Mutations in a minibinder against a Wolinella succinogenes STAS domain protein

The site on this STAS domain-containing protein from Wolinella succinogenes mixes aliphatic side chains with polar and charged ones on a largely helical surface. A binder must cover the former while leaving the latter with partners or water. All structures and binding outcomes here are predictions, unsupported by affinity measurements.

Target: MFVFIPSKTKGKKVMEIELTRRGSDVLAEISGVIKGNVDSEKFKKAIDECGEITRLEIIIKESFSITSTIIGYLNKKSAIKKVRVLLSIRDKRLYDLLDELNLLESFNVTLIQ

Starting binder, 84 residues: DDEDEIKDEIYFFILVLKKKYPDKVKQLKNLMEEDDYDEAFNFLKDIADQYLSEAKEKLSPSSYNLIKRGIDRFLKNIKKFLFN

A model of the two together, with the target as the first chain:
């Protein structure tokens, strides 16, 4: 018989986005966990509503995960719209995931405290 | 909308798959530009299955799961697009 550990006590942190704008420079601070499509659409909508952006800085305060949708969206901004994307990650697990996929230079990724 | 979601996923795969399968990624782009979505769907599925088989032994579980979930999401979205 395998060990069964029934635990359902932890609620998942809902992703929230705080935007700060100075002209065409945008800072997006993300708290909570980036988990799925709802989070991805919330992020894309928030950034799209800023209009024209030349520099997009993103701080992921605690999420240990990210979606392929957000990665693809950021690549589209960087590669086609020529937006300078900077990504600051606090959780080392997420940073190592991006490093393993060879994405650190793509988004100027920094591990922060 | 659905088309923007598909483009985001395509740009994810272009970034992840381009280094290992540059010719296949180029061919996929051509199929999408020609609106040959049935063939593009089957072609991407084959590339994804091949890449995941090779990546499972080389990538961490977290990186593998990100790519697998991205592939699954793309295949779901392109199928939805074709039937709308």
């Amino acid at each position: 018989m395998f060990v069964f550990i029934p635990s359902k006590t932890k609620g998942k942190k809902v992703m929230e986005i705080e935007l700060t704008r100075r002209g065409s420079d945008v800072l997006a601070e993300i708290s909570g966990v980036i988990k799925g499509n709802v989070d991805s659409e919330k992020f894309k909508k928030a950034i799209d509503e800023c209009g024209e952006i030349t520099r997009l800085e993103i701080i992921i305060k605690e999420s240990f995960s990210i979606t392929s949708t957000i990665i693809g969206y950021l690549n589209k901004k960087s590669a086609i719209k020529k937006v300078r994307v900077l990504l600051s990650i606090r959780d080392k697990r997420l940073y190592d995931l991006l490093d393993e996929l060879n994405l650190l230079e793509s988004f100027n990724v920094t591990l922060i405290q | 909308d659905d088309e923007d979601e598909i483009k985001d996923e395509i740009y994810f795969f272009i970034l992840v798959l381009k280094k290992k399968y540059p010719d296949k990624v180029k061919q996929l782009k051509n199929l999408m530009e020609e609106d040959d979505y049935d063939e593009a769907f089957n072609f991407l599925k084959d590339i994804a299955d091949q890449y995941l088989s090779e990546a499972k032994e080389k990538l961490s579980p977290s990186s593998y799961n990100l790519i697998k979930r991205g592939i699954d999401r793309f295949l779901k979205n392109i199928k939805k697009f074709l039937f709308n």

The binder initially meets the site mainly through helices 1 and 4. Each mutant is compared with its parent, the best design so far. Residues belong to the binder unless marked as the target's.

The first mutant combines L15V, in helix 1 against target N75, L103 and F107, with L66F, in helix 4 against target T67. It is predicted to improve binding and becomes the parent. V15 loses target F107, but F66 reaches target I66, T67, S68, I71, L97 and L101, and K19 gains target N102. The larger ring probably covers this mostly nonpolar patch better, although neither mutation is tested alone.

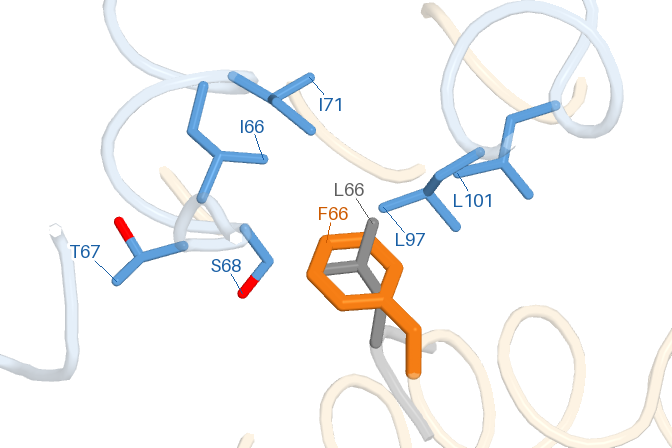
L66F with target I66, T67, S68, I71, L97 and L101 (old side chain gray, new orange, target blue). In every panel, a dashed line is a polar contact in that particular model; the text follows the consensus of the predictions, so the two can differ.

L17M alters a helix 1 residue off the interface, while R73G removes a helix 4 side chain that grazes target N37, S68 and T69. This mutant is expected to be a much weaker binder. Neither new residue engages the target, and amid other shifts S60 loses a hydrogen bond to target E100. Glycine may loosen the helix.

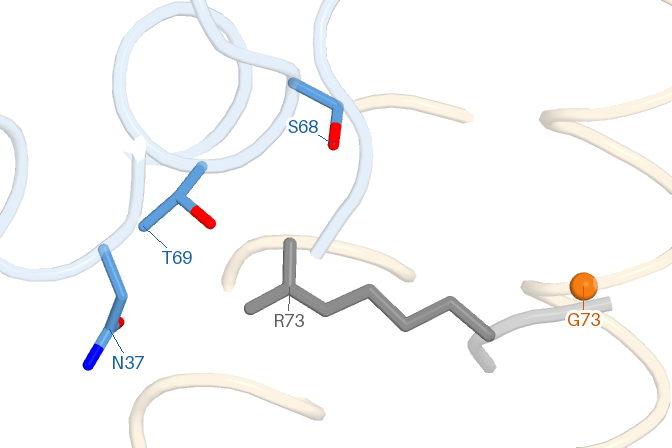
R73G with target N37, S68 and T69.

S63A removes a helix 4 hydroxyl that hydrogen-bonds to target E100. It comes out ahead in the prediction and is kept. Alanine still rests against that glutamate, and its greater helix propensity may outweigh the lost bond.

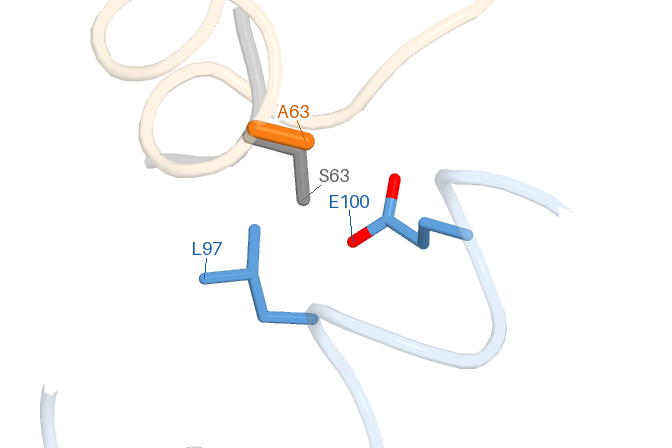
S63A with target L97 and E100.

K29L replaces a helix 2 lysine with no lasting target contact. It is predicted to impair binding. Leucine makes no contact either, and K18 loses its hydrogen bond to target S106, suggesting an indirect effect.

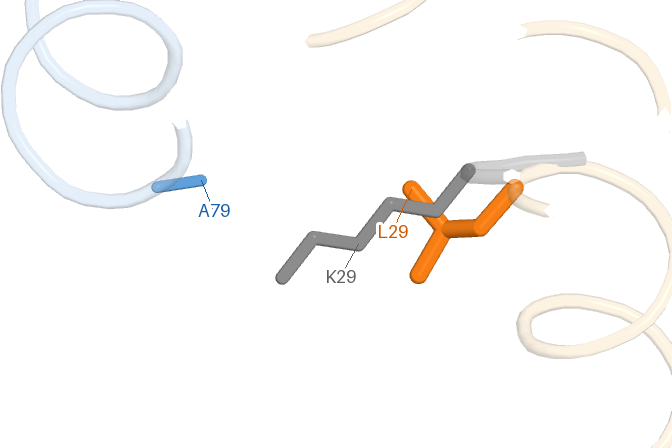
K29L with target A79.

K7A, in helix 1, and R73Y change residues that brush target K76 and T69, respectively. The pair falls far behind in the prediction. A7 retains its marginal contact, Y73 has none, and the bond from K18 to target S106 disappears. Both mutants lacking R73 fare badly, hinting that the arginine matters, but each carries another mutation.

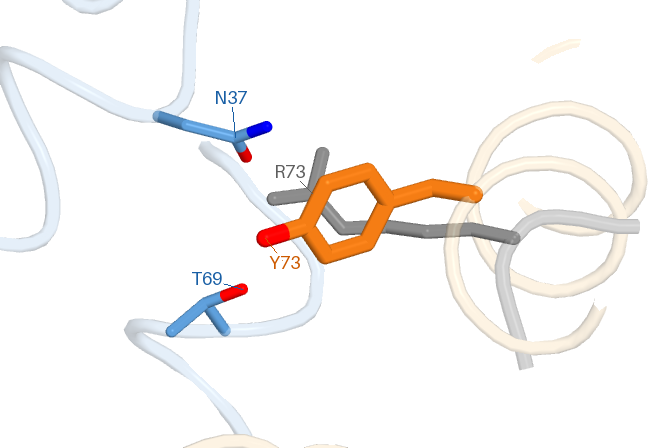
R73Y with target N37 and T69.

F12H changes the helix 1 ring lying on target S68 and I71, and I67Y the helix 4 residue against target L101. Together they are predicted to diminish binding sharply. No reliable binding geometry emerges. Histidine may be too polar, or tyrosine too bulky, for these contacts.

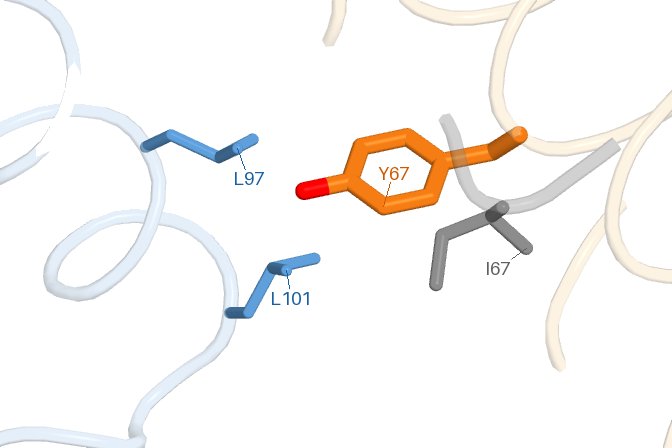
I67Y, overlaid on the parent's pose, with target L97 and L101.

L17M is next paired with K24E in helix 2, both at positions without steady target contact. The result is expected to be a stronger binder, and both mutations are carried forward. The new residues also stay off the target, so contacts do not explain the gain.

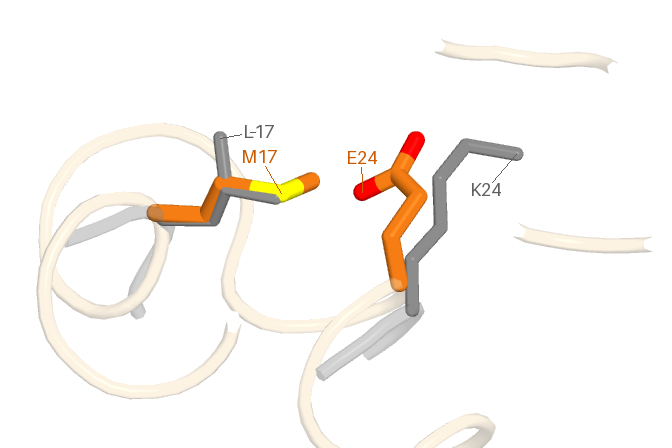
L17M and K24E, with no target residue close enough to draw.

K20A shortens a helix 1 lysine that skims target N102. Predicted binding is essentially unchanged, and the parent stays. Alanine gives up the contact, which apparently contributes little.

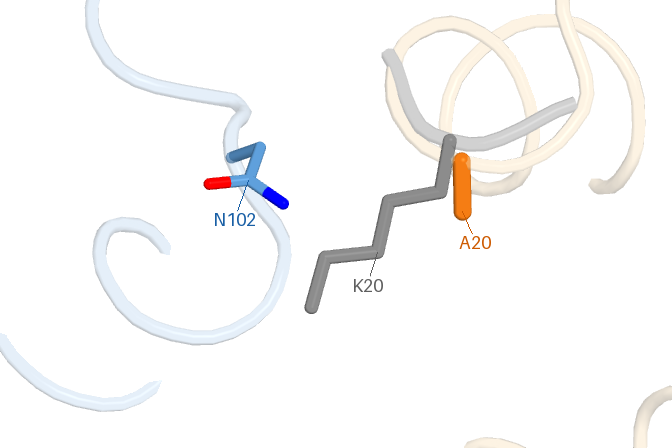
K20A with target N102.

F66A removes the ring spanning target I66, T67, S68, I71, L97 and L101. It is predicted to impair binding severely. Alanine only grazes target F4 and L97, and hydrogen bonds from K18 to target S106 and from S60 to target E100 are lost. This single mutation supports the idea that the patch needs a large nonpolar group.

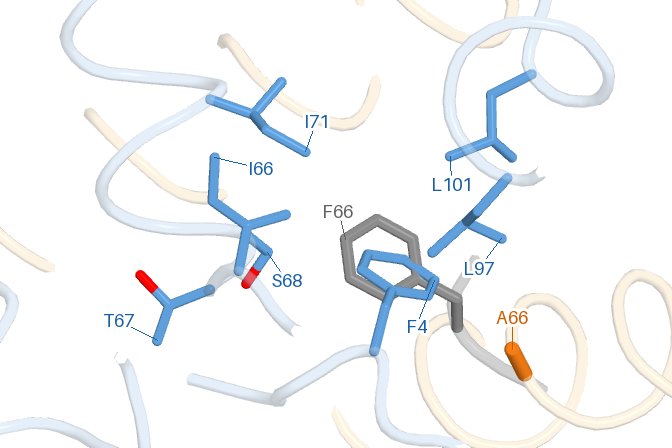
F66A with target F4, I66, T67, S68, I71, L97 and L101.

E9Y replaces a helix 1 glutamate that initially hydrogen-bonds to target S68 and T69 but has no steady partner in the parent. With it, G70A alters a helix 4 residue lightly touching target S68. The combination is predicted to boost binding and becomes the parent. Y9 lies against target T69, while A70 remains marginal. Added packing, a stiffer helix or both could be responsible.

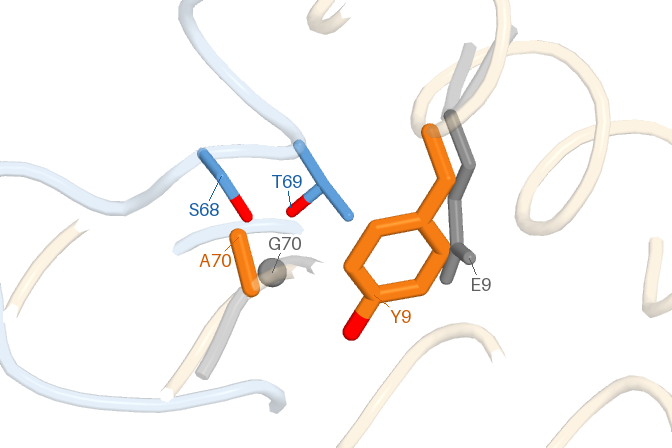
E9Y and G70A with target S68 and T69.

D35K reverses a charge in a loop off the interface. It comes out level in the prediction and is not kept. Lysine likewise finds no partner on the target.

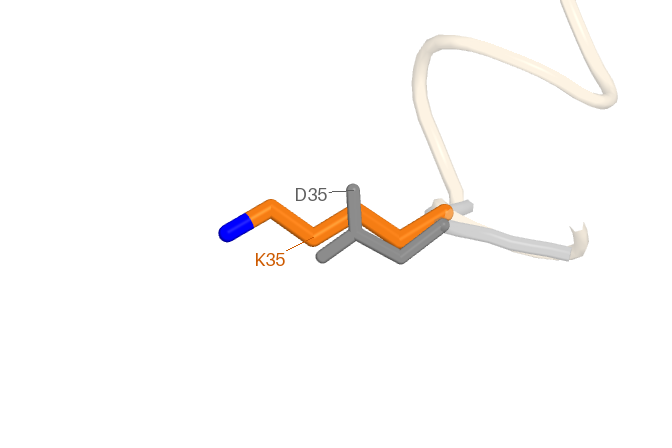
D35K, with no target residue close enough to draw.

Y11S replaces a helix 1 tyrosine that covers target G72, N75, K76 and I80, and F66I replaces the ring on the patch around target I71. A much weaker binder is expected. The complex cannot be modelled with confidence, plausibly because two broad aromatic contacts are removed at once.

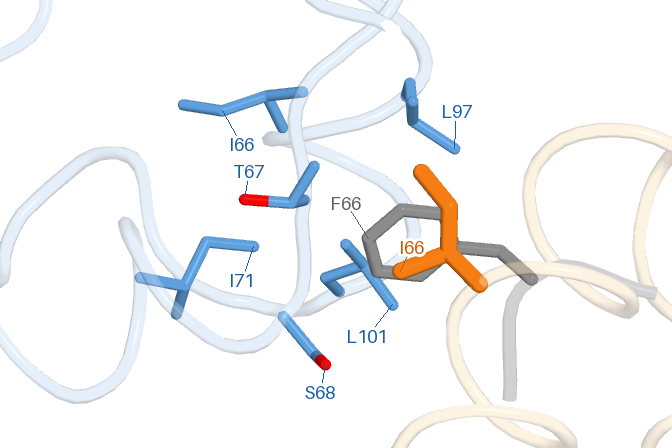
F66I with target I66, T67, S68, I71, L97 and L101.

F12S and F66M exchange the two rings that share target S68 and I71. This mutant comes out far behind in the prediction, with no dependable placement on the target. Poorer coverage of that surface is a likely cause, though the two effects cannot be separated.

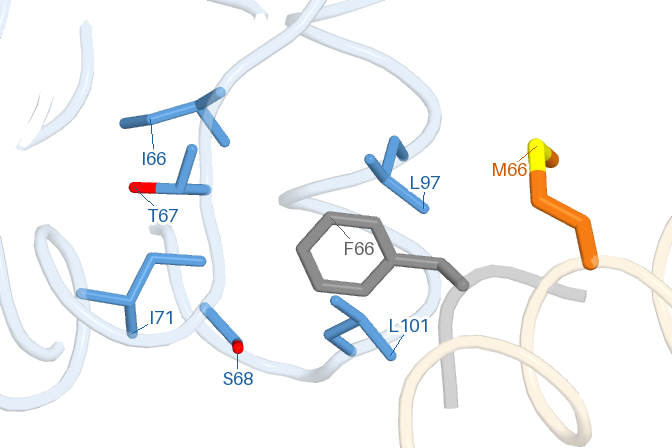
F66M, overlaid on the parent's pose, with target I66, T67, S68, I71, L97 and L101.

Y11N alters the tyrosine lying along target G72, N75, K76 and I80, while V15Y enlarges its neighbor against target N75 and L103. They are predicted to diminish binding greatly, and the docked arrangement becomes uncertain. Asparagine may cover too little surface, or the new tyrosine may crowd the interface.

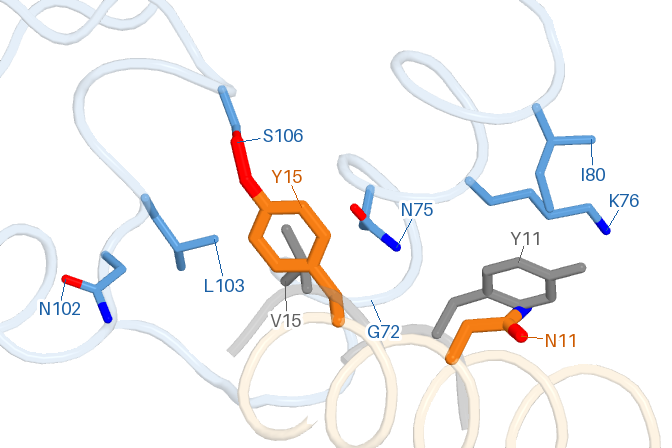
V15Y and Y11N with target G72, N75, K76, I80, N102, L103 and S106.

Y9F removes the hydroxyl from the ring on target T69, and F66M again changes the residue over the nonpolar patch. The mutant is expected to be a weaker binder. F9 only brushes target S68 and T69, and M66 keeps just target I66 and I71. New contacts from Y11 to target A79 and from L59 to target E100 apparently do not offset the thinner packing.

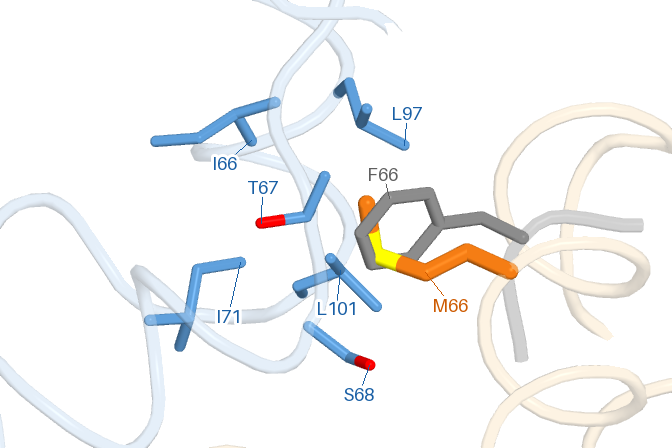
F66M with target I66, T67, S68, I71, L97 and L101.

F13L changes a helix 1 residue that has no persistent target contact. It comes out behind in the prediction. Leucine also stays clear of the target, so the cause may lie in the binder's own packing.

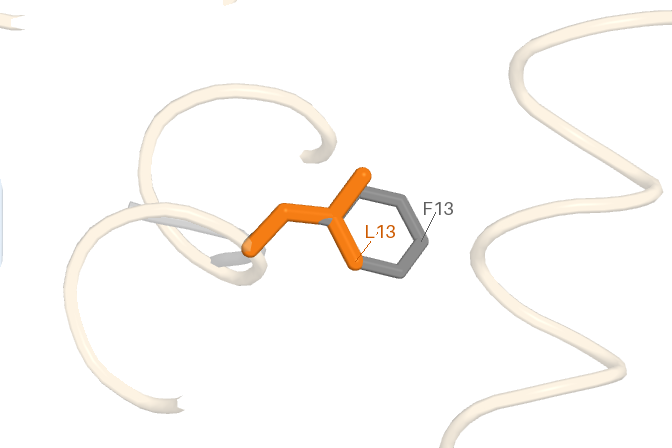
F13L, with no target residue close enough to draw.

K29F puts a ring in place of the noncontacting helix 2 lysine. Predicted binding is about the same, and the parent is retained. F29 stays off the target, while Y11 loses its packing against target N75. Contacts do not clearly explain why phenylalanine is tolerated here and leucine is not.

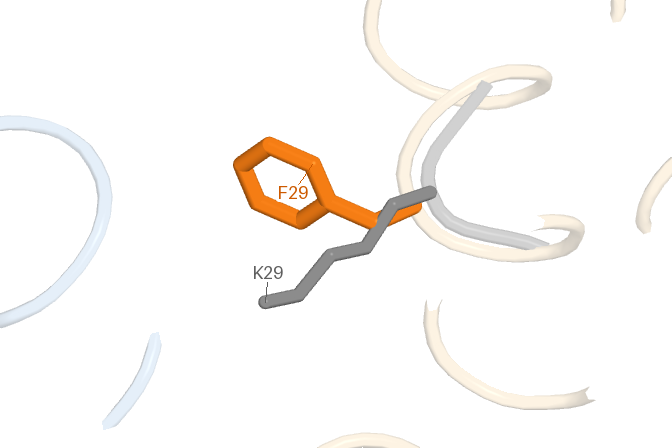
K29F, with no target residue close enough to draw.

The best design carries E9Y, L15V, L17M, K24E, S63A, L66F and G70A. It is expected to be a much stronger binder than the starting design, and its interface is modelled with confidence.

Final binder: DDEDEIKDYIYFFIVVMKKKYPDEVKQLKNLMEEDDYDEAFNFLKDIADQYLSEAKEKLSPSAYNFIKRAIDRFLKNIKKFLFN

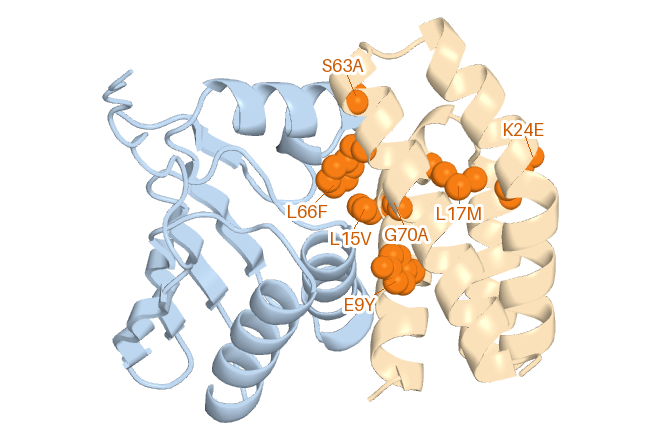
The final complex, with the target pale blue, the binder pale orange and the mutated side chains as orange spheres.

For this target, the predictions favor aromatic and aliphatic side chains presented by two helices. The clearest preference is phenylalanine at binder position 66, over target I66, I71, L97 and L101. Y11 along the target helix bearing N75, F12 on target I71 and I67 on target L101 also appear worth keeping, as do a compact valine at 15 and tyrosine at 9, though this evidence comes from paired mutations. Alanine suits position 63 and possibly 70.

Around this core, the modelled interface retains salt bridges from D8 to target K44 and K76, and hydrogen bonds from S60 to target E100 and from K18 to target S106, none probed directly. The predictions argue against shrinking the central rings or making them polar, and more tentatively against tyrosine at 15 or 67 and replacing R73. Even away from the interface, they disfavor leucine at 13 or 29.